Designing a minibinder for a recombinase domain

How does a small helical protein grip a surface where greasy side chains lie beside acidic ones? Nonpolar groups gain from being covered, while charged groups and exposed backbone need polar partners if they lose their water. That is the problem at this site on a resolvase/invertase-type recombinase catalytic domain-containing protein from Zetaproteobacteria. Every structure and outcome here is a computed prediction, and none has been measured.

Target sequence: MLRPAFTQHLADTLLAGKHVNLISPHGRGRRQTLLDLETLLDDVVVRKIDLKREQNKWQSWLEDTLILSVQVIVIIHNFDVYFRSTIELDLERLSQQNNLTFLCIVEHEITHNVYSVQSIILPL

Starting binder, 80 residues: SRDIRDLRRAHKLVVKLYRRPVDAGRITPRQRRRAERAERRYKRAAVRVLKRVEDPDALEEVKRKARIAKGLSEKAEGLR

Structure prediction before any mutation:
């Protein structure tokens, strides 16, 4: 595990239901840390969304998951795109659901969040 | 698959434990604790299916069962 203390803290934060923006500057090796994170999330559903890819199916899929009332952690890649596009993904409403927790991957700090979120910087 | 069979068994227990109190319009603390424990077990089984089973028919089965379980749980929550 590349960043064991950081990865455990991130997992604990997400499992507690706290939304997170992970600030990961380009080239800092976030892929391995995200793989390691998933090994700590065995008891919950993990879903991955990439906003630079297939954008039109995410809202419906997430709505279907809400019926299950199981804990779901949604990892959103390329979250910087969310504010510059007409993506049909109502994060303000979805973030109010008790069973959904978002981990949003960004390269730069986001200053206009639509819901309560913790900003965490990926360490060196 | 084994995960789906486990889900079906756990779901049947949730339905069994909630149906009588809901039909009676009353739920005792013991009945509630037992039903809630069964519901936690059912949710763990549902997570296993959602993580391991890729069959779209299995996903639809999980959703159908969830609607039934949620409806009963919500009715039971409204009882004293």
């Amino acid at each position: 595990m590349l960043r064991p203390a950081f990865t455990q803290h991130l997992a604990d934060t997400l499992l507690a239901g706290k939304h997170v923006n992970l600030i990961s500057p380009h080239g800092r090796g976030r892929r391995q840390t995200l793989l390691d994170l998933e090994t700590l999330l065995d008891d919950v559903v993990v879903r991955k969304i990439d906003l630079k890819r297939e954008q039109n199916k995410w809202q419906s899929w997430l709505e279907d998951t809400l019926i299950l009332s199981v804990q779901v952690i949604v990892i959103i890649h390329n979250f910087d795109v969310y504010f510059r596009s007409t993506i049909e993904l109502d994060l303000e409403r979805l973030s109010q659901q008790n069973n959904l927790t978002f981990l949003c991957i960004v390269e730069h700090e986001i200053t206009h969040n639509v819901y309560s979120v913790q900003s965490i910087i990926l360490p060196l | 698959s084994r995960d789906i069979r486990d889900l079906r068994r756990a779901h049947k227990l949730v339905v069994k434990l909630y149906r009588r109190p809901v039909d009676a319009g009353r739920i005792t603390p013991r009945q509630r604790r037992r039903a809630e424990r069964a519901e936690r077990r059912y949710k763990r089984a549902a997570v296993r299916v959602l993580k391991r089973v890729e069959d779209p028919d299995a996903l639809e089965e999980v959703k159908r069962k969830a609607r039934i379980a949620k409806g009963l749980s919500e009715k039971a929550e409204g009882l004293r």

The target offers a strand carrying Val45, a helix carrying Asp64, Ile67 and Leu68, and loops carrying Asp42, Val44, Ser69 and Val70. From the binder's second helix, Lys43, Val47, Leu50 and Lys51 mainly meet the strand and loops. From its third, Lys63, Ala66 and Arg67 meet the target's helix. All mutations are in the binder, and each mutant is made from and compared with the parent sequence, meaning the best design so far.

1. Is the Lys51→Thr, Ala66→Asn mutant predicted to engage the target better than the parent sequence? No, the parent is favored and stays. In its second helix, Lys51 rests against target Asp42 and hydrogen-bonds to the backbone of Val44, while in its third, Ala66 nestles against Ile67 and Leu68. The mutant has no reliable modelled placement. Threonine may lack lysine's reach, or asparagine may crowd a nonpolar spot, but the two effects cannot be separated.

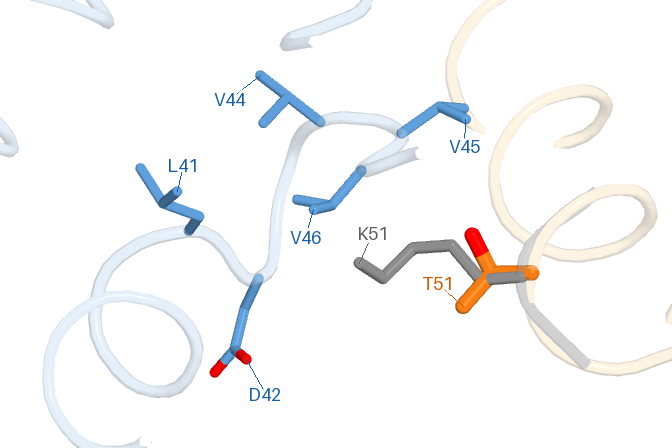
Binder Lys51→Thr is overlaid on the parent's pose near target Asp42 and Val44, with the old side chain gray, the new one orange and target residues blue. Dashes in these pictures mark polar contacts in a single prediction; the text goes by what most predictions agree on, which may be fewer bonds.

2. Does Ala66→Pro improve the predicted affinity? No, it drops sharply, and the mutation is discarded. Alanine's contacts with target Ile67 and Leu68 give way to an uncertain pose. Proline has no backbone NH to donate within a helix, so it probably distorts the third helix just where it meets the target.

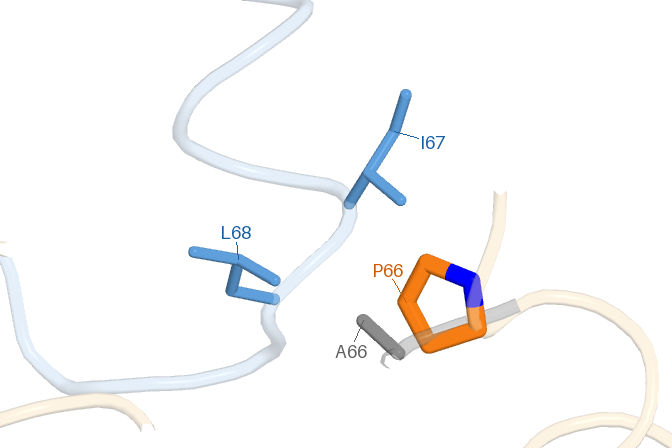
Binder Ala66→Pro is shown beside target Ile67 and Leu68.

3. What is the predicted effect of Arg67→Leu on binding? Negligible, so the parent sequence stays. Arginine and leucine both lean on target Ile67 from the third helix. This suggests that the contact uses the hydrocarbon part of arginine and has little need of its charge.

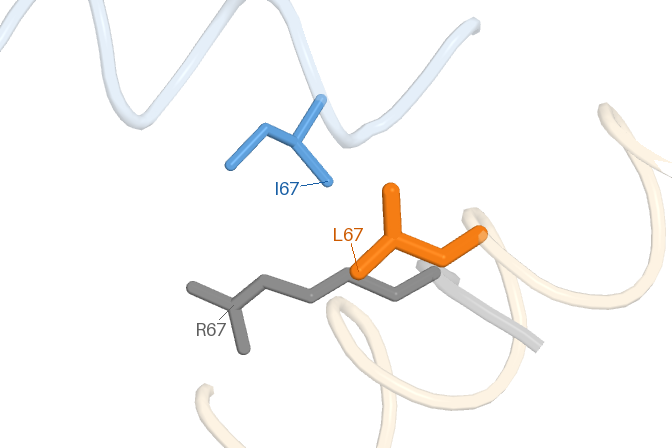
Binder Arg67→Leu is shown beside target Ile67.

4. How do Leu50→Phe and Ala66→Ser alter the modelled interaction? It is greatly diminished, and the pair is dropped. Leu50, in the second helix, spans target Val45 and Leu68, linking strand to helix, and Ala66 also touches Leu68. The mutant cannot be placed with confidence. A rigid ring may fit poorly where leucine sits, although this pair alone cannot show which mutation is responsible.

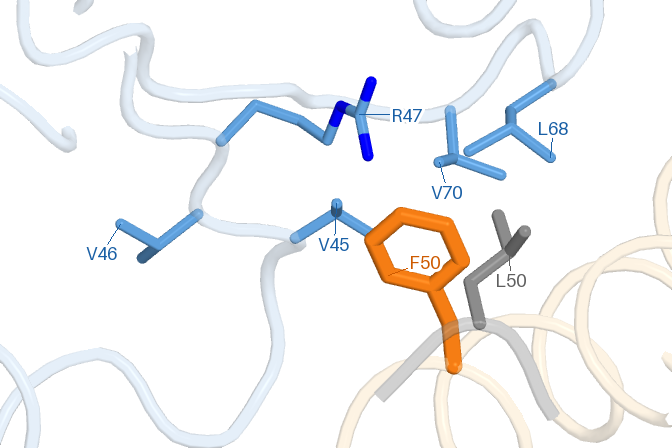
Binder Leu50→Phe is shown among target Val45, Leu68 and Val70.

5. Is the Lys63→Phe, Ala66→Gly mutant preferred in the prediction? No, the two designs are about level, and the parent sequence stays. Lys63 forms a salt bridge with target Asp64, which phenylalanine trades for packing against Trp61, Asp64, Thr65 and Leu68. Glycine only grazes Ile67 and Leu68. Elsewhere, binder Lys51 swaps packing on Asp42 for a salt bridge and a hydrogen bond to its backbone, and reaches Val45, while binder Val47 leaves Val44 and Val45. The gains and losses seem to cancel.

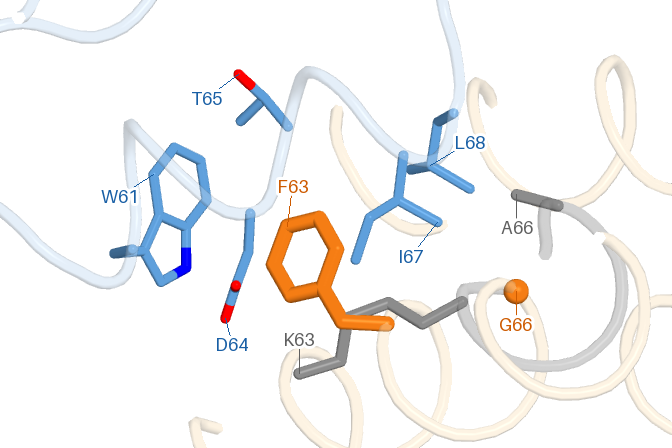
Binder Lys63→Phe and Ala66→Gly are shown with target Trp61, Asp64, Thr65, Ile67 and Leu68.

6. Do Val62→Met and Ala66→Val raise the expected affinity? No, it falls, and neither is kept. In the parent's third helix, Val62 brushes target Leu68 and Ala66 sits against Ile67 and Leu68. No dependable pose emerges for the mutant. Both replacements are nonpolar but larger, so crowding is a plausible cause, and branched valine also suits a helix less well than alanine.

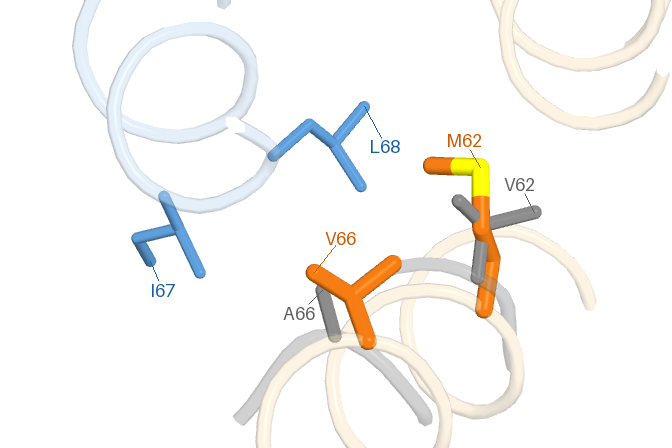
Binder Ala66→Val and Val62→Met are shown near target Ile67 and Leu68.

7. What verdict describes the predicted result of Val62→Thr with Lys63→Pro? Decline, and a large one, so the parent sequence stands. Threonine puts a hydroxyl where valine lightly touches target Leu68, and proline removes the amine that pairs with Asp64. The mutant's position is unresolved. Since the phenylalanine mutant does without that salt bridge, damage to the helix by proline is the likelier explanation, though threonine may contribute.

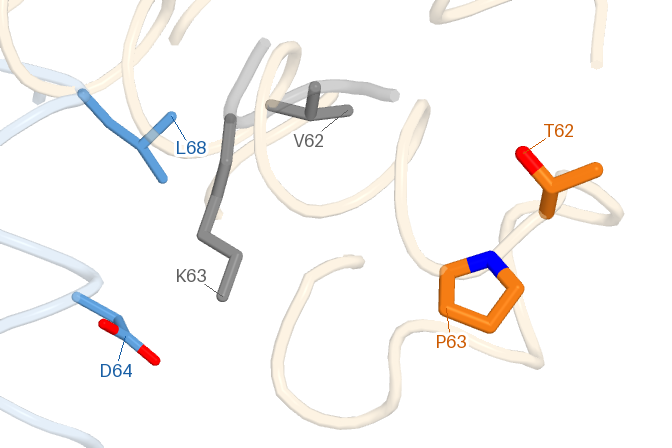
Binder Lys63→Pro and Val62→Thr are overlaid on the parent's pose near target Asp64 and Leu68.

8. How does Ala66→Ser on its own change the computed interaction? It is enhanced, and this mutant becomes the parent sequence. Alanine touches target Ile67 and Leu68, whereas serine keeps the Leu68 contact and hydrogen-bonds to that residue's backbone. Binder Lys63 now reaches Ile67 too. Serine appears small enough to fit while supplying a polar partner. This also points to Leu50→Phe as the likely trouble in the fourth mutant.

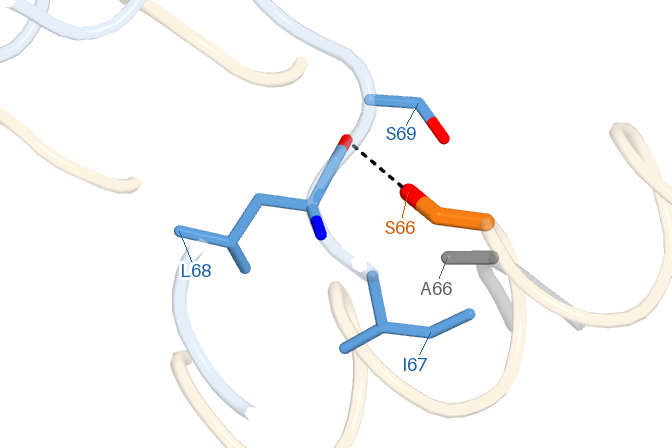
Binder Ala66→Ser is shown beside target Ile67, Leu68 and Ser69.

9. Would the Val47→Tyr, Leu59→Phe mutant be expected to bind better than its parent? No, the parent sequence is strongly favored and remains. Val47, in the second helix, fits against target Val45 and Val70, while Leu59, in the third, touches Leu68. With both rings present, no trustworthy complex is found. Tyrosine may be too large for valine's place, but neither mutation is tested alone.

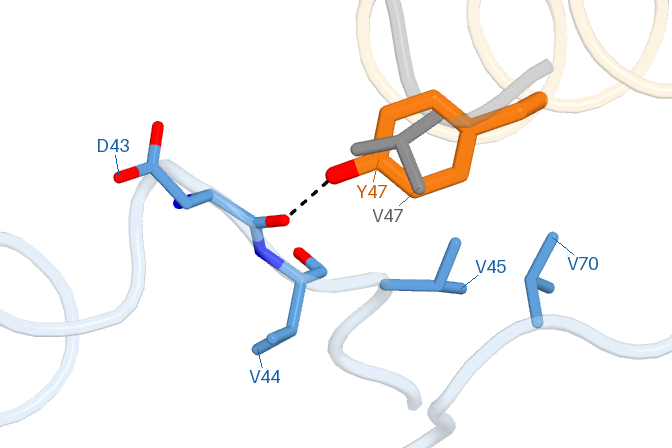
Binder Val47→Tyr is shown among target Asp43, Val44, Val45 and Val70.

10. Does the modelled affinity improve with Asp3→Tyr and Leu59→Tyr? Yes, it improves, and both pass into the parent sequence. Position 3, in the first helix, has no lasting contact with the target before or after. At position 59, tyrosine preserves leucine's contact with target Leu68 and adds a hydrogen bond to Asp64. A ring tipped with a hydroxyl suits a greasy residue next to an acid, making this the likelier source of the gain, though it is not isolated. Room for a ring here also casts suspicion on Val47→Tyr in the previous mutant.

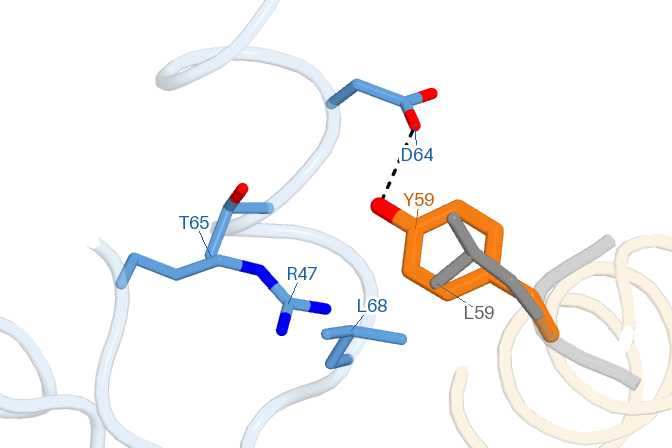
Binder Leu59→Tyr is shown with target Arg47, Asp64, Thr65 and Leu68.

11. Put briefly, what do Ala46→Gln and Lys70→Arg do to predicted binding? They weaken it greatly and are set aside. In the second helix, Ala46 only skims target Val70, and glutamine presses against it. In the third, Lys70 skims Ser69, and arginine lies on Ile67 instead. Meanwhile binder Tyr59 loses its hydrogen bond to Asp64, Ser66 loses its bond to the Leu68 backbone, and Val62 loses its packing against Leu68. The new contacts may nudge the third helix out of a better position.

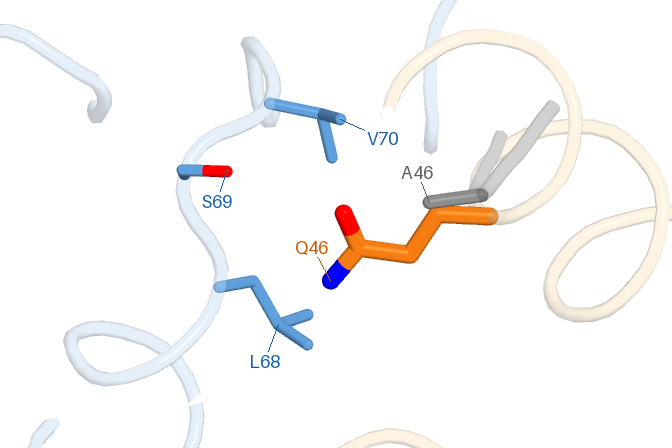
Binder Ala46→Gln is shown near target Leu68, Ser69 and Val70.

12. How is the modelled interaction affected by Val62→Leu and Ser66→Arg? It is severely diminished, so the parent sequence is retained. Binder Val62 and Ser66 both lie against target Leu68, with serine also bonded to its backbone. The mutant finds no convincing pose. Arginine is probably too big for a spot that accepts alanine and serine, and leucine may add to the crowding.

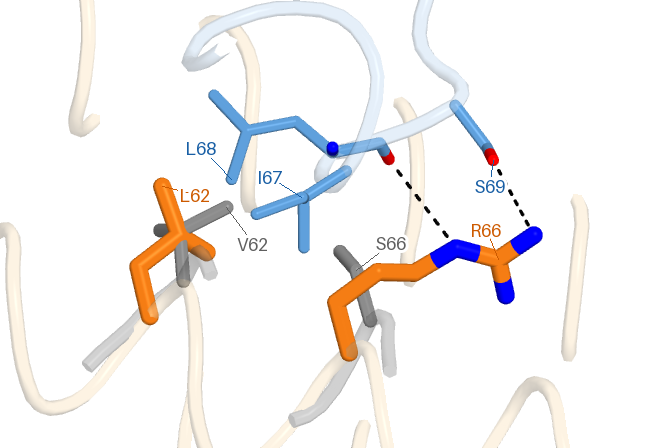
Binder Ser66→Arg and Val62→Leu are shown near target Ile67, Leu68 and Ser69.

13. Does the prediction prefer the Arg52→Lys, Arg67→Gln mutant? No, neither design has a clear edge, and the parent sequence stays. Arg52, in the second helix, forms a salt bridge with target Asp42, which the shorter lysine hardly reaches. Glutamine rests on Ile67 as arginine does. The salt bridge seems dispensable here, perhaps because water competes for it, and position 67 again tolerates losing its charge.

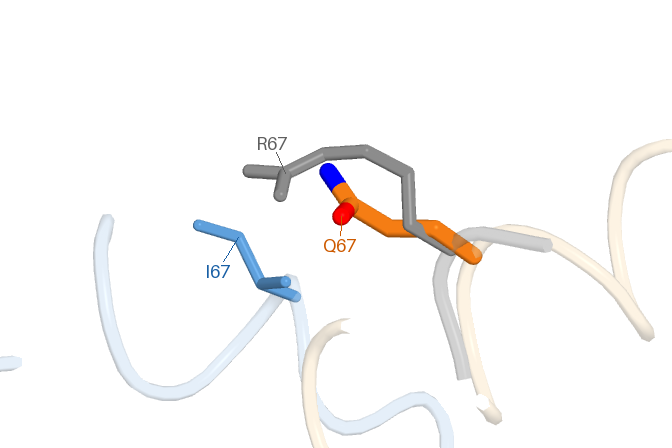
Binder Arg67→Gln is shown beside target Ile67.

14. Is affinity predicted to rise with Leu50→Pro and Arg67→Ile? No, it falls steeply, and both are rejected. The parent's Leu50 covers target Val45 and Leu68, and its Arg67 touches Ile67, but the mutant's contacts cannot be assigned reliably. Position 67 has accepted leucine and glutamine, so proline is the stronger suspect. It would both remove the bridging side chain and strain the second helix.

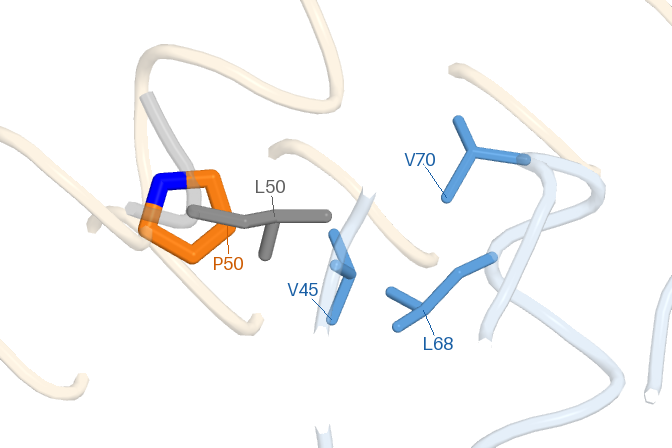
Binder Leu50→Pro is overlaid on the parent's pose near target Val45, Leu68 and Val70.

15. Which word sums up the computed effect of Val47→His and Lys70→Ala? Decline, by a wide margin, so the parent sequence is kept. Val47 sits among target Val44, Val45 and Val70, whereas Lys70 makes only glancing contact with Ser69. The mutant's placement is uncertain. As with tyrosine, a larger, more polar ring probably fits this cluster of valines badly, although the loss of lysine may also matter.

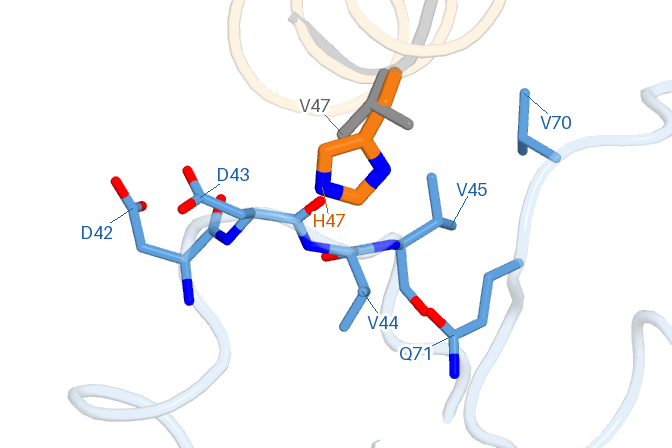
Binder Val47→His is overlaid on the parent's pose among target Val44, Val45 and Val70.

16. How does Arg80→Gln alter the predicted interaction? It leaves it essentially unaltered and is not adopted. This residue ends the binder's chain in a loop, and neither side chain stays in touch with the target, so the charge there appears to matter little.

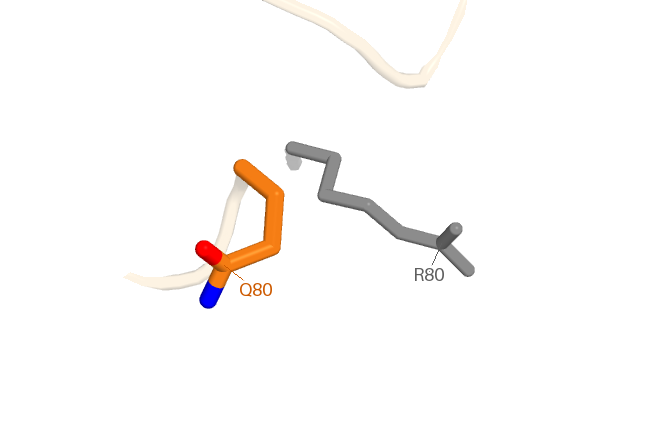
Binder Arg80→Gln is shown with no target residue near enough to draw.

17. Is the Glu54→Asn, Ser66→Ala mutant predicted to engage the target better than its parent? Yes, and both mutations are carried forward. Position 54, in a loop, makes no persistent target contact with either residue. Alanine still touches target Leu68 but gives up serine's hydrogen bond, while binder Lys43 gains one to the backbone of Ser69. Alanine's preference for helices, or one less negative charge near an acidic site, could help. The contacts do not settle the cause, especially as serine was favored earlier.

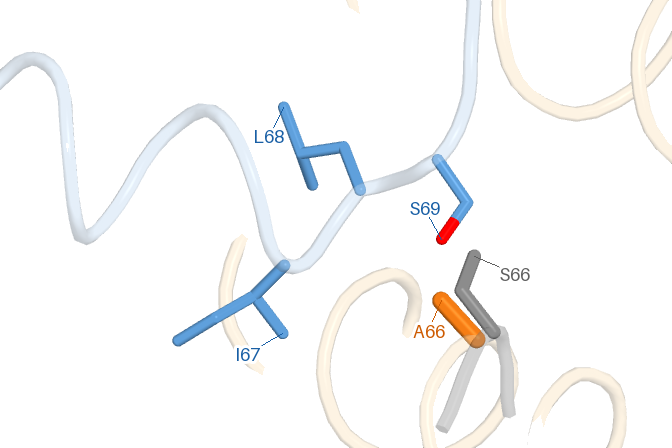
Binder Ser66→Ala is shown beside target Ile67, Leu68 and Ser69.

This last mutant is the best design overall, with a confidently modelled interface and far better predicted binding than the start. It carries Asp3→Tyr, Glu54→Asn and Leu59→Tyr, with position 66 back at alanine.

Final binder: SRYIRDLRRAHKLVVKLYRRPVDAGRITPRQRRRAERAERRYKRAAVRVLKRVNDPDAYEEVKRKARIAKGLSEKAEGLR

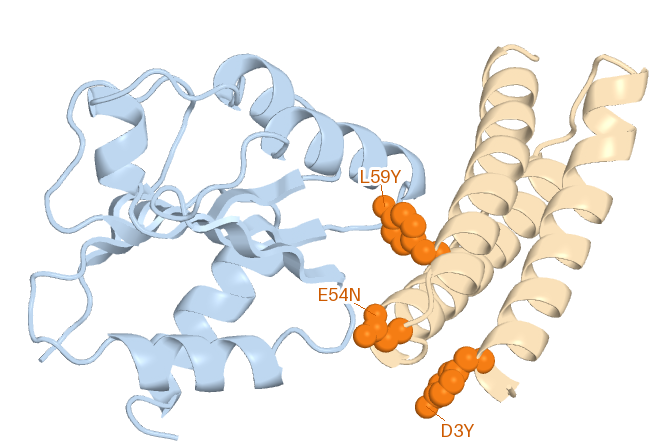
The final complex is shown with the target pale blue, the binder pale orange and side chains that differ from the start as orange spheres.

What does this target want from a binder? The predictions favor a compact nonpolar center, with binder Val47 against target Val44, Val45 and Val70, Leu50 spanning Val45 and Leu68, and Val62 on Leu68. Position 66 does best with a small residue, alanine or serine. At position 59 they favor tyrosine, which covers Leu68 and bonds to Asp64.

Around that center, binder Lys43 and Lys51 bond to the target backbone at Ser69 and Val44, while Arg52 and Lys63 pair with Asp42 and Asp64. Each salt bridge can be lost at little predicted cost in the mutants tried, and position 67 can cover Ile67 with arginine, leucine or glutamine. The predictions disfavor proline in either contacting helix. They also argue against rings at 47 and 50, extra bulk at 62 and 66, and lengthening 46 and 70 together, although these cautions rest on paired mutations.